The target was a DUF937 domain-containing protein from Sporocytophaga, and the sequence used may be just one domain of it.

Target sequence: MIDQILKIAKDNLGPVLQQKEQLNSQQIDKTMEVAGESFNGGLKSMASSGNVNQLLNLFNGKSDPEGKQNFSNSIMKKFVPSLASKLGIDEAKAQSIGNSVVPFLLDKFSTEGGQAKDSGDLLKKFGIGGVGSITEKIGGFFK

Starting binder sequence: NSITKREFAKLILKEVVEEEDLDEAKSIVDNKYNQLNDDSVVTEDSVDELTELITLITIVVTQ

Backbone model:
């Protein structure tokens, strides 16, 4: 699922990154790799630091500007130094790239969460199969 | 049966995440309910809330 979001990001942002940041195709591929790693790192950081409620709000498409800023900051803290190192660019340029990429990823994260038909569908989108329906397990408790 | 949302979430997560991820999953549950100061019991009105929470935690710990 994150790979699909990164592919959409590459298709939509690749031309902008090439034109405005003068990145070649290999640099754009590296940017998307760093973005995916930084996104996953931000997810875990938010959850482990007690901000899971903010993730829930964003995941469900609820308005939470503080949560959006916190998640964005968590991603950017990893993204900027990692991208600067991997591409050999200064951090100001890495920051400029992140200002385009990270909001796009956050928007797609919220969109995918809000479009899921049930918990099983959502888990499959994230590549998690075979766990059965969480809704069925919860519903069985009330029978 | 009367069970808190905190303990119910841990019970379901034990069934849906791998054993190696379970400690992380439980910690996220505790962080949520500690912040909310909310140890209310599960009712039928809790189903959507708990489904969303358990699903998100499962996604997070498998990344």
């Amino acid at each position: 699922m994150i790979d699909q979001i990164l592919k959409i990001a590459k298709d939509n942002l690749g031309p902008v990154l090439q034109q405005k940041e003068q990145l070649n195709s290999q640099q754009i591929d590296k940017t998307m790799e760093v973005a995916g790693e930084s996104f996953n790192g931000g997810l875990k950081s938010m959850a482990s630091s007690g901000n899971v409620n903010q993730l829930l709000n964003l995941f469900n498409g609820k308005s939470d500007p503080e949560g959006k800023q916190n998640f964005s900051n968590s991603i950017m803290k990893k993204f900027v130094p990692s991208l600067a190192s991997k591409l050999g660019i200064d951090e100001a340029k890495a920051q400029s790239i992140g200002n385009s990429v990270v909001p796009f990823l956050l928007d797609k994260f919220s969109t995918e969460g809000g479009q899921a038909k049930d918990s099983g569908d959502l888990l499959k989108k994230f590549g998690i199969g075979g766990v059965g329906s969480i809704t069925e397990k919860i519903g069985g408790f009330f029978k | 049966n009367s069970i808190t949302k905190r303990e119910f979430a841990k019970l379901i997560l034990k069934e849906v995440v791998e054993e190696e991820d379970l400690d992380e999953a439980k910690s996220i549950v505790d962080n949520k309910y500690n912040q909310l100061n909310d140890d209310s019991v599960v009712t039928e009105d809790s189903v959507d809330e708990l489904t969303e929470l358990i699903t998100l935690i499962t996604i997070v710990v498998t990344q």

All structures and effects described here came from comparing computer predictions of the complex, and none was measured.

The first step mutated the binder's valine 42 to methionine, threonine 43 to valine and threonine 62 to isoleucine, and scored below the starting design, which remained the baseline. Val42, in a loop, had rested against the target's Phe142, which Thr43 only grazed. Thr62, in helix 3, had lain against the target's Ile128. The variant could not be placed reliably on the target, so the loss could not be traced to any one mutation.

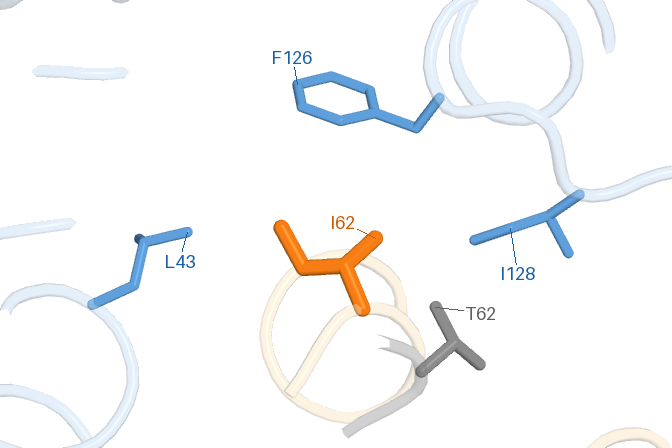
Threonine 62 to isoleucine, overlaid on the baseline pose near the target's Leu43, Phe126 and Ile128, with the old side chain gray, the new one orange and target residues blue. Dashes in these pictures mark polar contacts in a single prediction; the discussion ignores those that don't recur across predictions.

Mutating isoleucine 12 to valine, in helix 1, left predicted binding essentially unchanged. Ile12 had leaned on the target's Lys137, whereas valine, one carbon smaller, only brushed Lys137 and Ile138. Elsewhere, the binder's Ile59 picked up the target's Leu123. The contact at position 12 seemed to contribute little, and the baseline kept isoleucine.

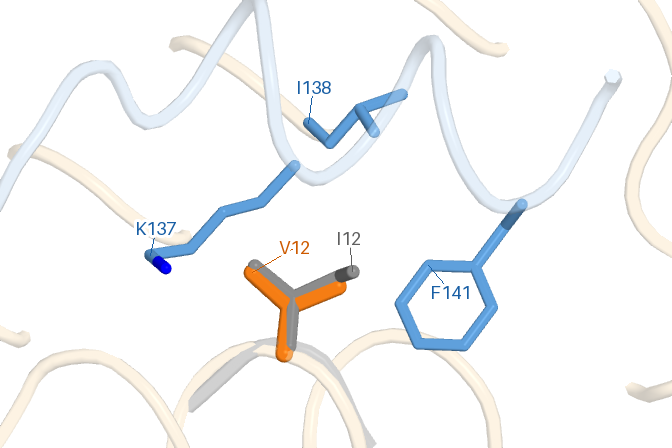
Isoleucine 12 to valine, beside the target's Lys137, Ile138 and Phe141.

Changing glutamate 44 to aspartate, in helix 3, made no real difference to the modelled interface and was not kept. Aspartate preserved the charge but hardly reached the target's Phe142, against which glutamate had lain. An acidic side chain is a poor partner for a phenyl ring, so there was probably little to lose.

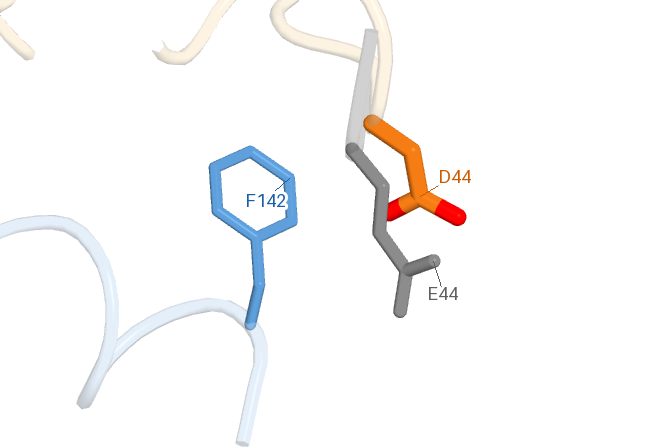
Glutamate 44 to aspartate, next to the target's Phe142.

The next step, leucine 56 to arginine, was predicted to destabilize the complex and was dropped. From helix 3, the binder's Leu56 had nestled among the target's Leu55, Leu56 and Phe59. No dependable pose emerged with arginine, plausibly because a long, charged side chain is costly to bury in such a nonpolar patch.

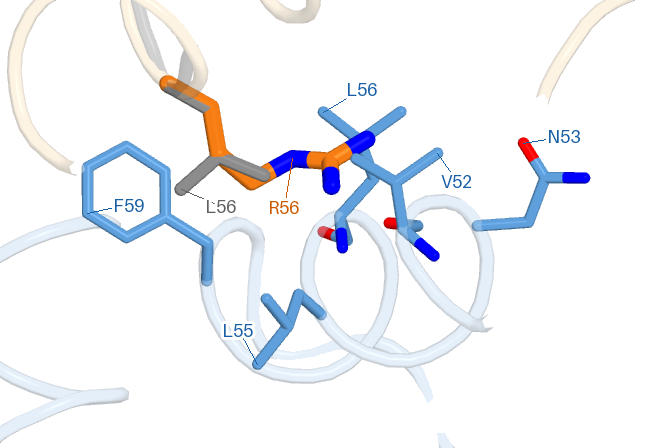
Leucine 56 to arginine, overlaid on the baseline pose near the target's Leu55, Leu56 and Phe59.

With glutamate 44 to leucine and glutamate 52 to valine together, predicted binding was sharply reduced, and the baseline stood. Glu44 had touched the target's Phe142, and Glu52, also in helix 3, had formed a hydrogen bond with the target's Asn60. Valine's side chain cannot make that bond, which may have mattered, but the pose was uncertain and the mutations were not tested separately.

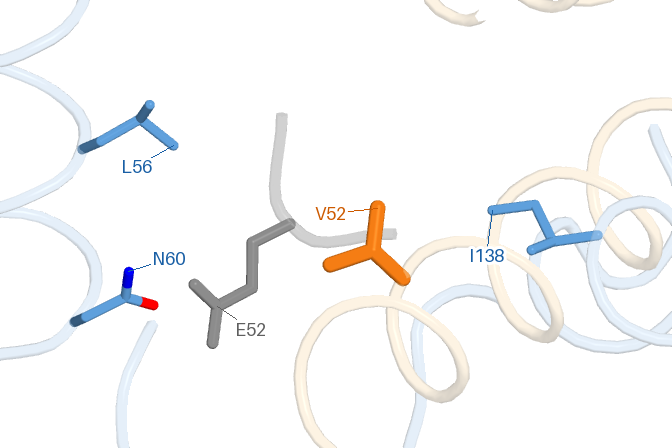
Glutamate 52 to valine, overlaid on the baseline pose near the target's Leu56 and Asn60.

A step combining phenylalanine 8 to methionine, glutamine 35 to asparagine and threonine 51 to alanine scored about level with the baseline and was not adopted. Met8, in helix 1, covered the target's Ile138 and Phe141 as phenylalanine had. In helix 2, the shorter Asn35 lost glutamine's hydrogen bond to the backbone of the target's Gly50. Ala51, in helix 3, settled against the target's Thr135, which threonine had only skimmed. Other contacts came and went, so gains and losses may have cancelled.

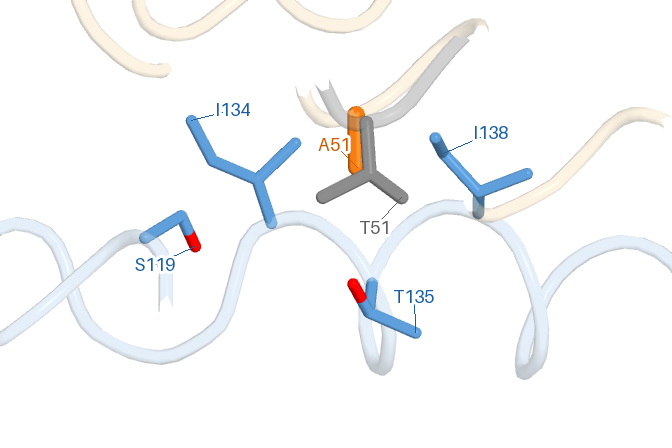
Threonine 51 to alanine, among the target's Ser119, Ile134, Thr135 and Ile138.

Glutamate 52 to serine greatly improved predicted binding and became the baseline. Serine kept the hydrogen bond to the target's Asn60 with a much shorter, uncharged side chain. Along helix 3, the binder's Thr55 gained the target's Phe59, Leu56 gained Phe109, and Ile59 traded Leu122 for Leu123. The binder's Asn31 lost a hydrogen bond to the backbone of the target's Ser48. A small polar residue probably let the helix sit better on the hydrophobic surface while still satisfying Asn60.

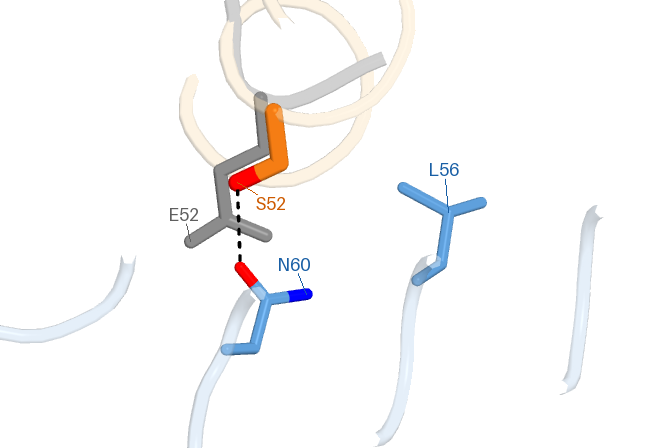
Glutamate 52 to serine, with the target's Leu56 and Asn60.

When glutamine 63 was mutated to methionine, the modelled interface deteriorated badly, so glutamine stayed. In the baseline, this C-terminal residue touched the target's Met1 and Asn40 and was hydrogen-bonded to Asn40. Methionine touched both and reached the target's Leu43 as well, but lost the hydrogen bond. The added nonpolar contact apparently could not replace a polar partner for Asn40.

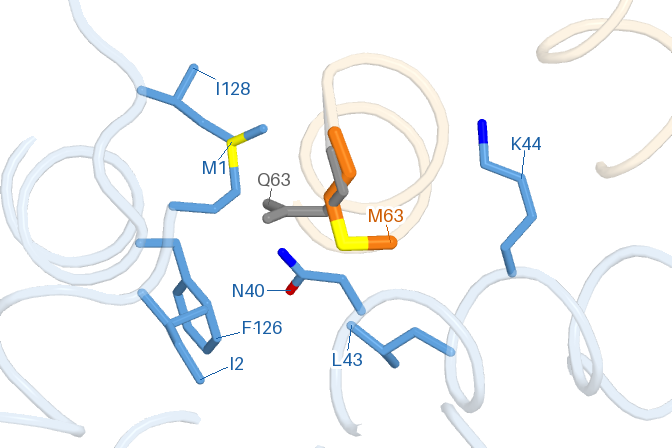
Glutamine 63 to methionine, near the target's Met1, Asn40 and Leu43.

Mutating lysine 32 to tyrosine, glutamate 44 to glycine and valine 60 to isoleucine was predicted to stabilize the complex, and all three entered the baseline. In helix 2, Tyr32 gave up lysine's hydrogen bond to the target's Asn53 and lay against Val52, Asn53 and Leu56. Gly44 made almost no contact with the target's Phe142. Ile60, in helix 3, kept the target's Leu43 and exchanged Lys44 for Ala47. Larger nonpolar surfaces at 32 and 60 may have suited these sites, though no mutation could be credited individually.

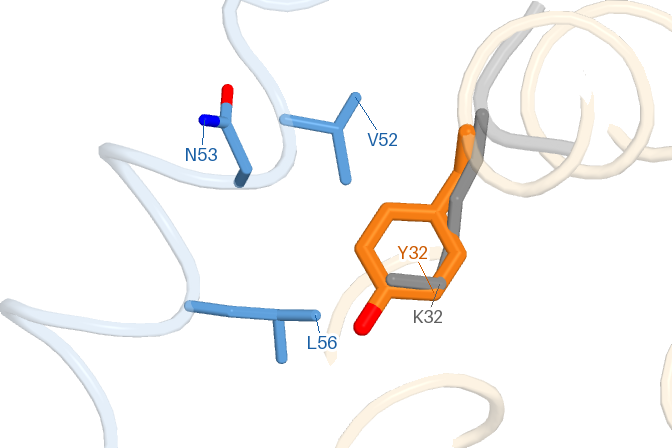
Lysine 32 to tyrosine, with the target's Val52, Asn53 and Leu56.

Valine 16 to isoleucine with threonine 55 to aspartate scored far below the baseline and was discarded. Val16, in helix 1, had contacted the target's Val131 and Lys137, while Thr55 had sat against the target's Phe59 and Leu122. The model found no convincing placement for the variant. A carboxylate among hydrophobic residues was a likelier culprit than one extra carbon at 16, although the step did not separate them.

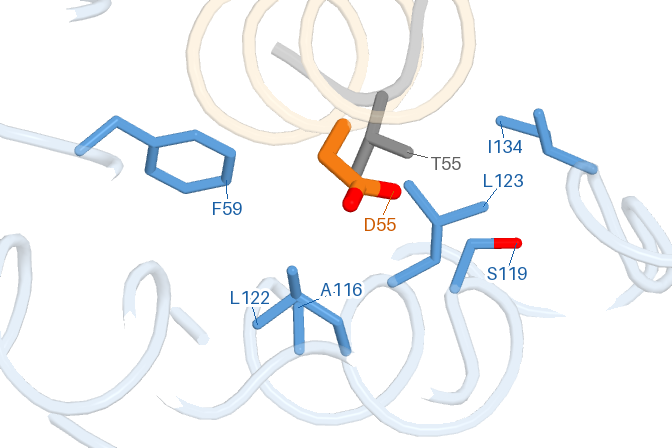
Threonine 55 to aspartate, overlaid on the baseline pose near the target's Phe59, Leu122 and Leu123.

Isoleucine 12 to valine, tried again on the current baseline, was expected neither to help nor to hurt, and was not kept. This time valine retained isoleucine's contact with the target's Lys137. Either branched side chain seemed adequate there.

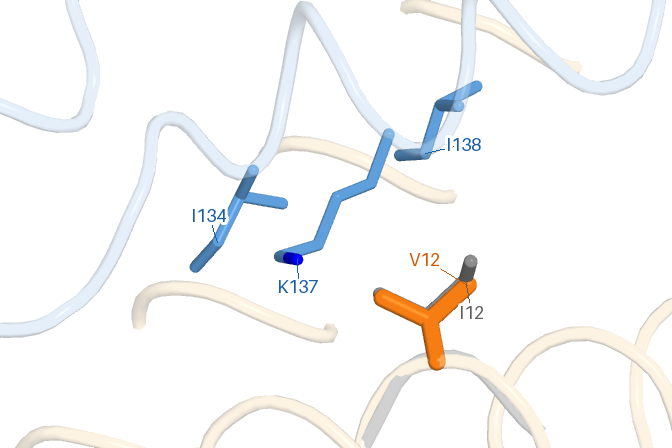
Isoleucine 12 to valine, with the target's Ile134, Lys137 and Ile138.

Predicted binding was much reduced by valine 42 to phenylalanine, and the baseline was retained. Val42 had rested on the target's Phe142, and with the ring in its place the binder had no well-defined pose. Methionine at this position had also been part of a lower-scoring variant, suggesting that the loop had little room for a larger residue.

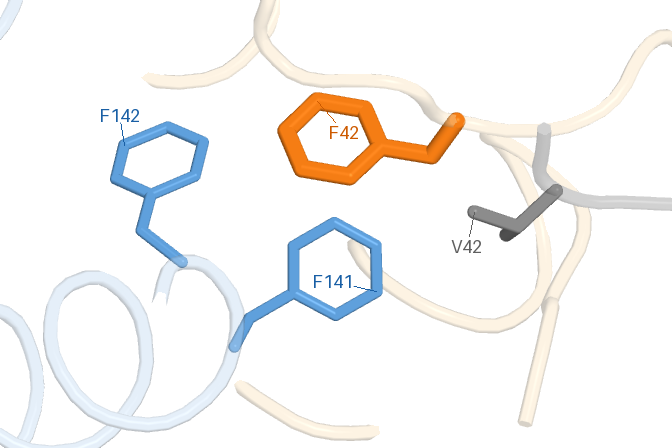
Valine 42 to phenylalanine, near the target's Phe141 and Phe142.

Leucine 53 to valine and isoleucine 59 to glutamine, both in helix 3, were together expected to hurt severely and were left behind. Val53 still touched the target's Leu56, as leucine had. Ile59 had fitted against the target's Phe59, Phe126 and Ile128, but glutamine left that cluster and met Met1 instead. The binder's Val16, Leu56 and Thr62 also lost hydrophobic contacts. The pattern pointed to the polar amide at 59, without excluding a cost from Val53.

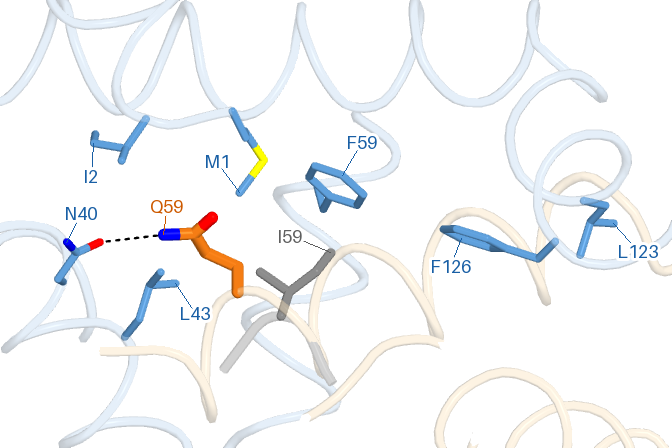
Isoleucine 59 to glutamine, with the target's Met1, Phe59, Leu123 and Phe126.

The modelled interface deteriorated sharply with tyrosine 32 to phenylalanine, leucine 56 to alanine and glutamine 63 to leucine, and none was kept. No reliable pose was obtained. Alanine could hardly have filled the space that the binder's Leu56 occupied among the target's Leu55, Leu56, Phe59 and Phe109, and Leu63 lacked the amide that had bonded to the target's Asn40. Either could have contributed, while the effect of losing the hydroxyl at 32 remained unknown.

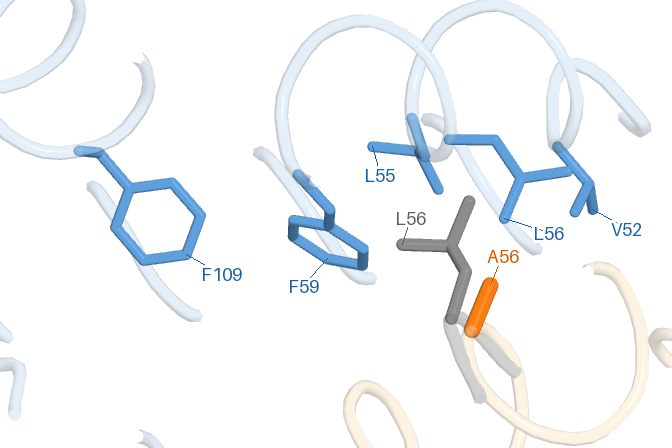
Leucine 56 to alanine, near the target's Leu55, Leu56, Phe59 and Phe109.

Pairing leucine 53 to phenylalanine with glutamine 63 to leucine reduced predicted binding, so the baseline stayed as it was. Phe53 kept leucine's contact with the target's Leu56. Leu63 still touched the target's Asn40 but could not form a side-chain hydrogen bond with it. This echoed the methionine result and suggested again that position 63 needed a polar group.

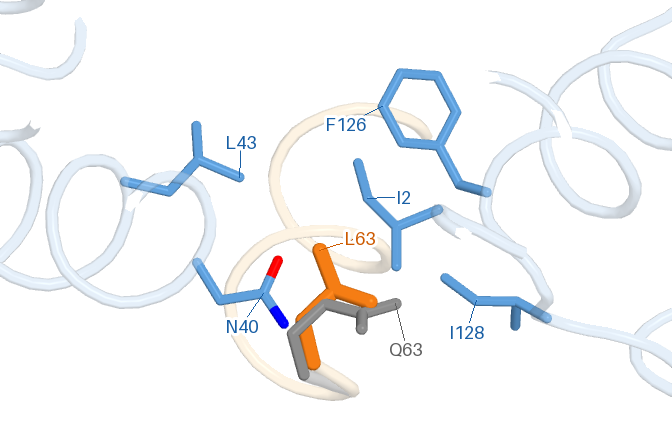
Glutamine 63 to leucine, near the target's Asn40, Leu43 and Phe126.

Valine 47 to isoleucine, in helix 3, left the modelled interface about as good as before and was not carried forward. Both side chains lay against the target's Ile138 and Phe142, while the binder's Glu15 lost a contact with the target's Lys137. The extra carbon seemed to be tolerated without finding a new partner.

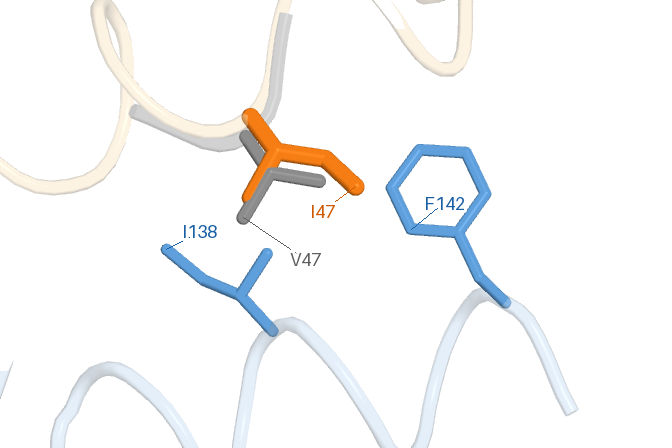
Valine 47 to isoleucine, with the target's Ile138 and Phe142.

Isoleucine 12 to valine together with leucine 53 to phenylalanine improved predicted binding, and both were kept. Val12 only skimmed the target's Ile134, Lys137 and Ile138, Phe53 stayed on the target's Leu56, and the binder's Tyr32 lost the target's Val52. These contacts did not explain the gain. Since Val12 alone had been neutral on this baseline, the benefit probably came from Phe53 or from the pairing. That also made Leu63 the likelier cause of the earlier loss with Phe53.

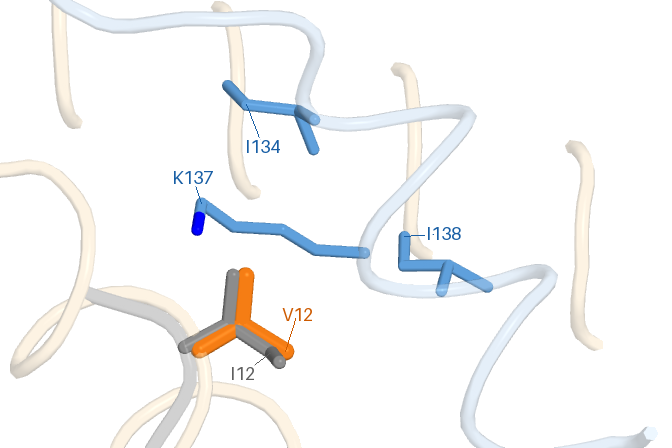
Isoleucine 12 to valine, shown with the target's Ile134, Lys137 and Ile138.

This design was the best overall, scoring far above the start with a confidently predicted interface. It carried Val12, Tyr32, Gly44, Ser52, Phe53 and Ile60.

Final binder sequence: NSITKREFAKLVLKEVVEEEDLDEAKSIVDNYYNQLNDDSVVTGDSVDELTSFITLITIIVTQ

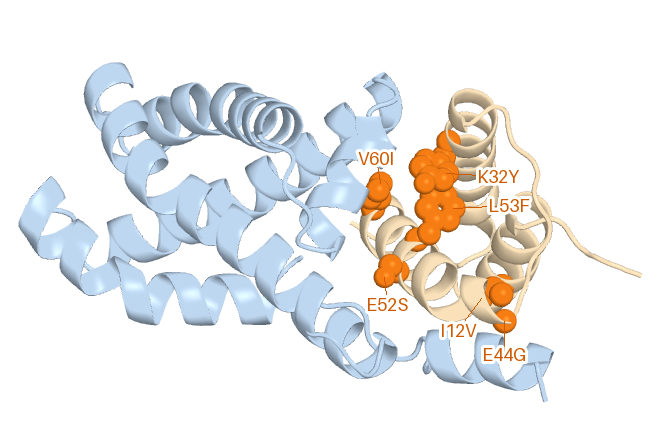
The whole final complex, with the target pale blue, the binder pale orange and the side chains that differ from the start as orange spheres.

Overall, the predictions favored a largely hydrophobic face on helix 3, with polar partners in specific places. The binder's Leu56 lay against the target's Leu55, Leu56, Phe59 and Phe109, and its Ile59 against Phe59, Leu123, Phe126 and Ile128. Both appeared to need substantial nonpolar side chains, supported by Ile54, Ile60 and an uncharged Thr55. A small hydrogen-bonding serine at 52, facing the target's Asn60, gave the largest predicted gain, and glutamine was preferred at 63, facing Asn40. Aromatic residues at 32 and 53, beside the target's Leu56, featured in improved designs, though only alongside other mutations. Valine suited position 42 against the target's Phe142, while 12, 44 and 47 tolerated conservative changes.

The predictions argued against bulk at 42 and a nonpolar residue at 63, and against charge at 56. Less directly, because other mutations came with them, they also disfavored charge at 55, a polar side chain at 59, a very small one at 56 and the loss of hydrogen bonding at 52.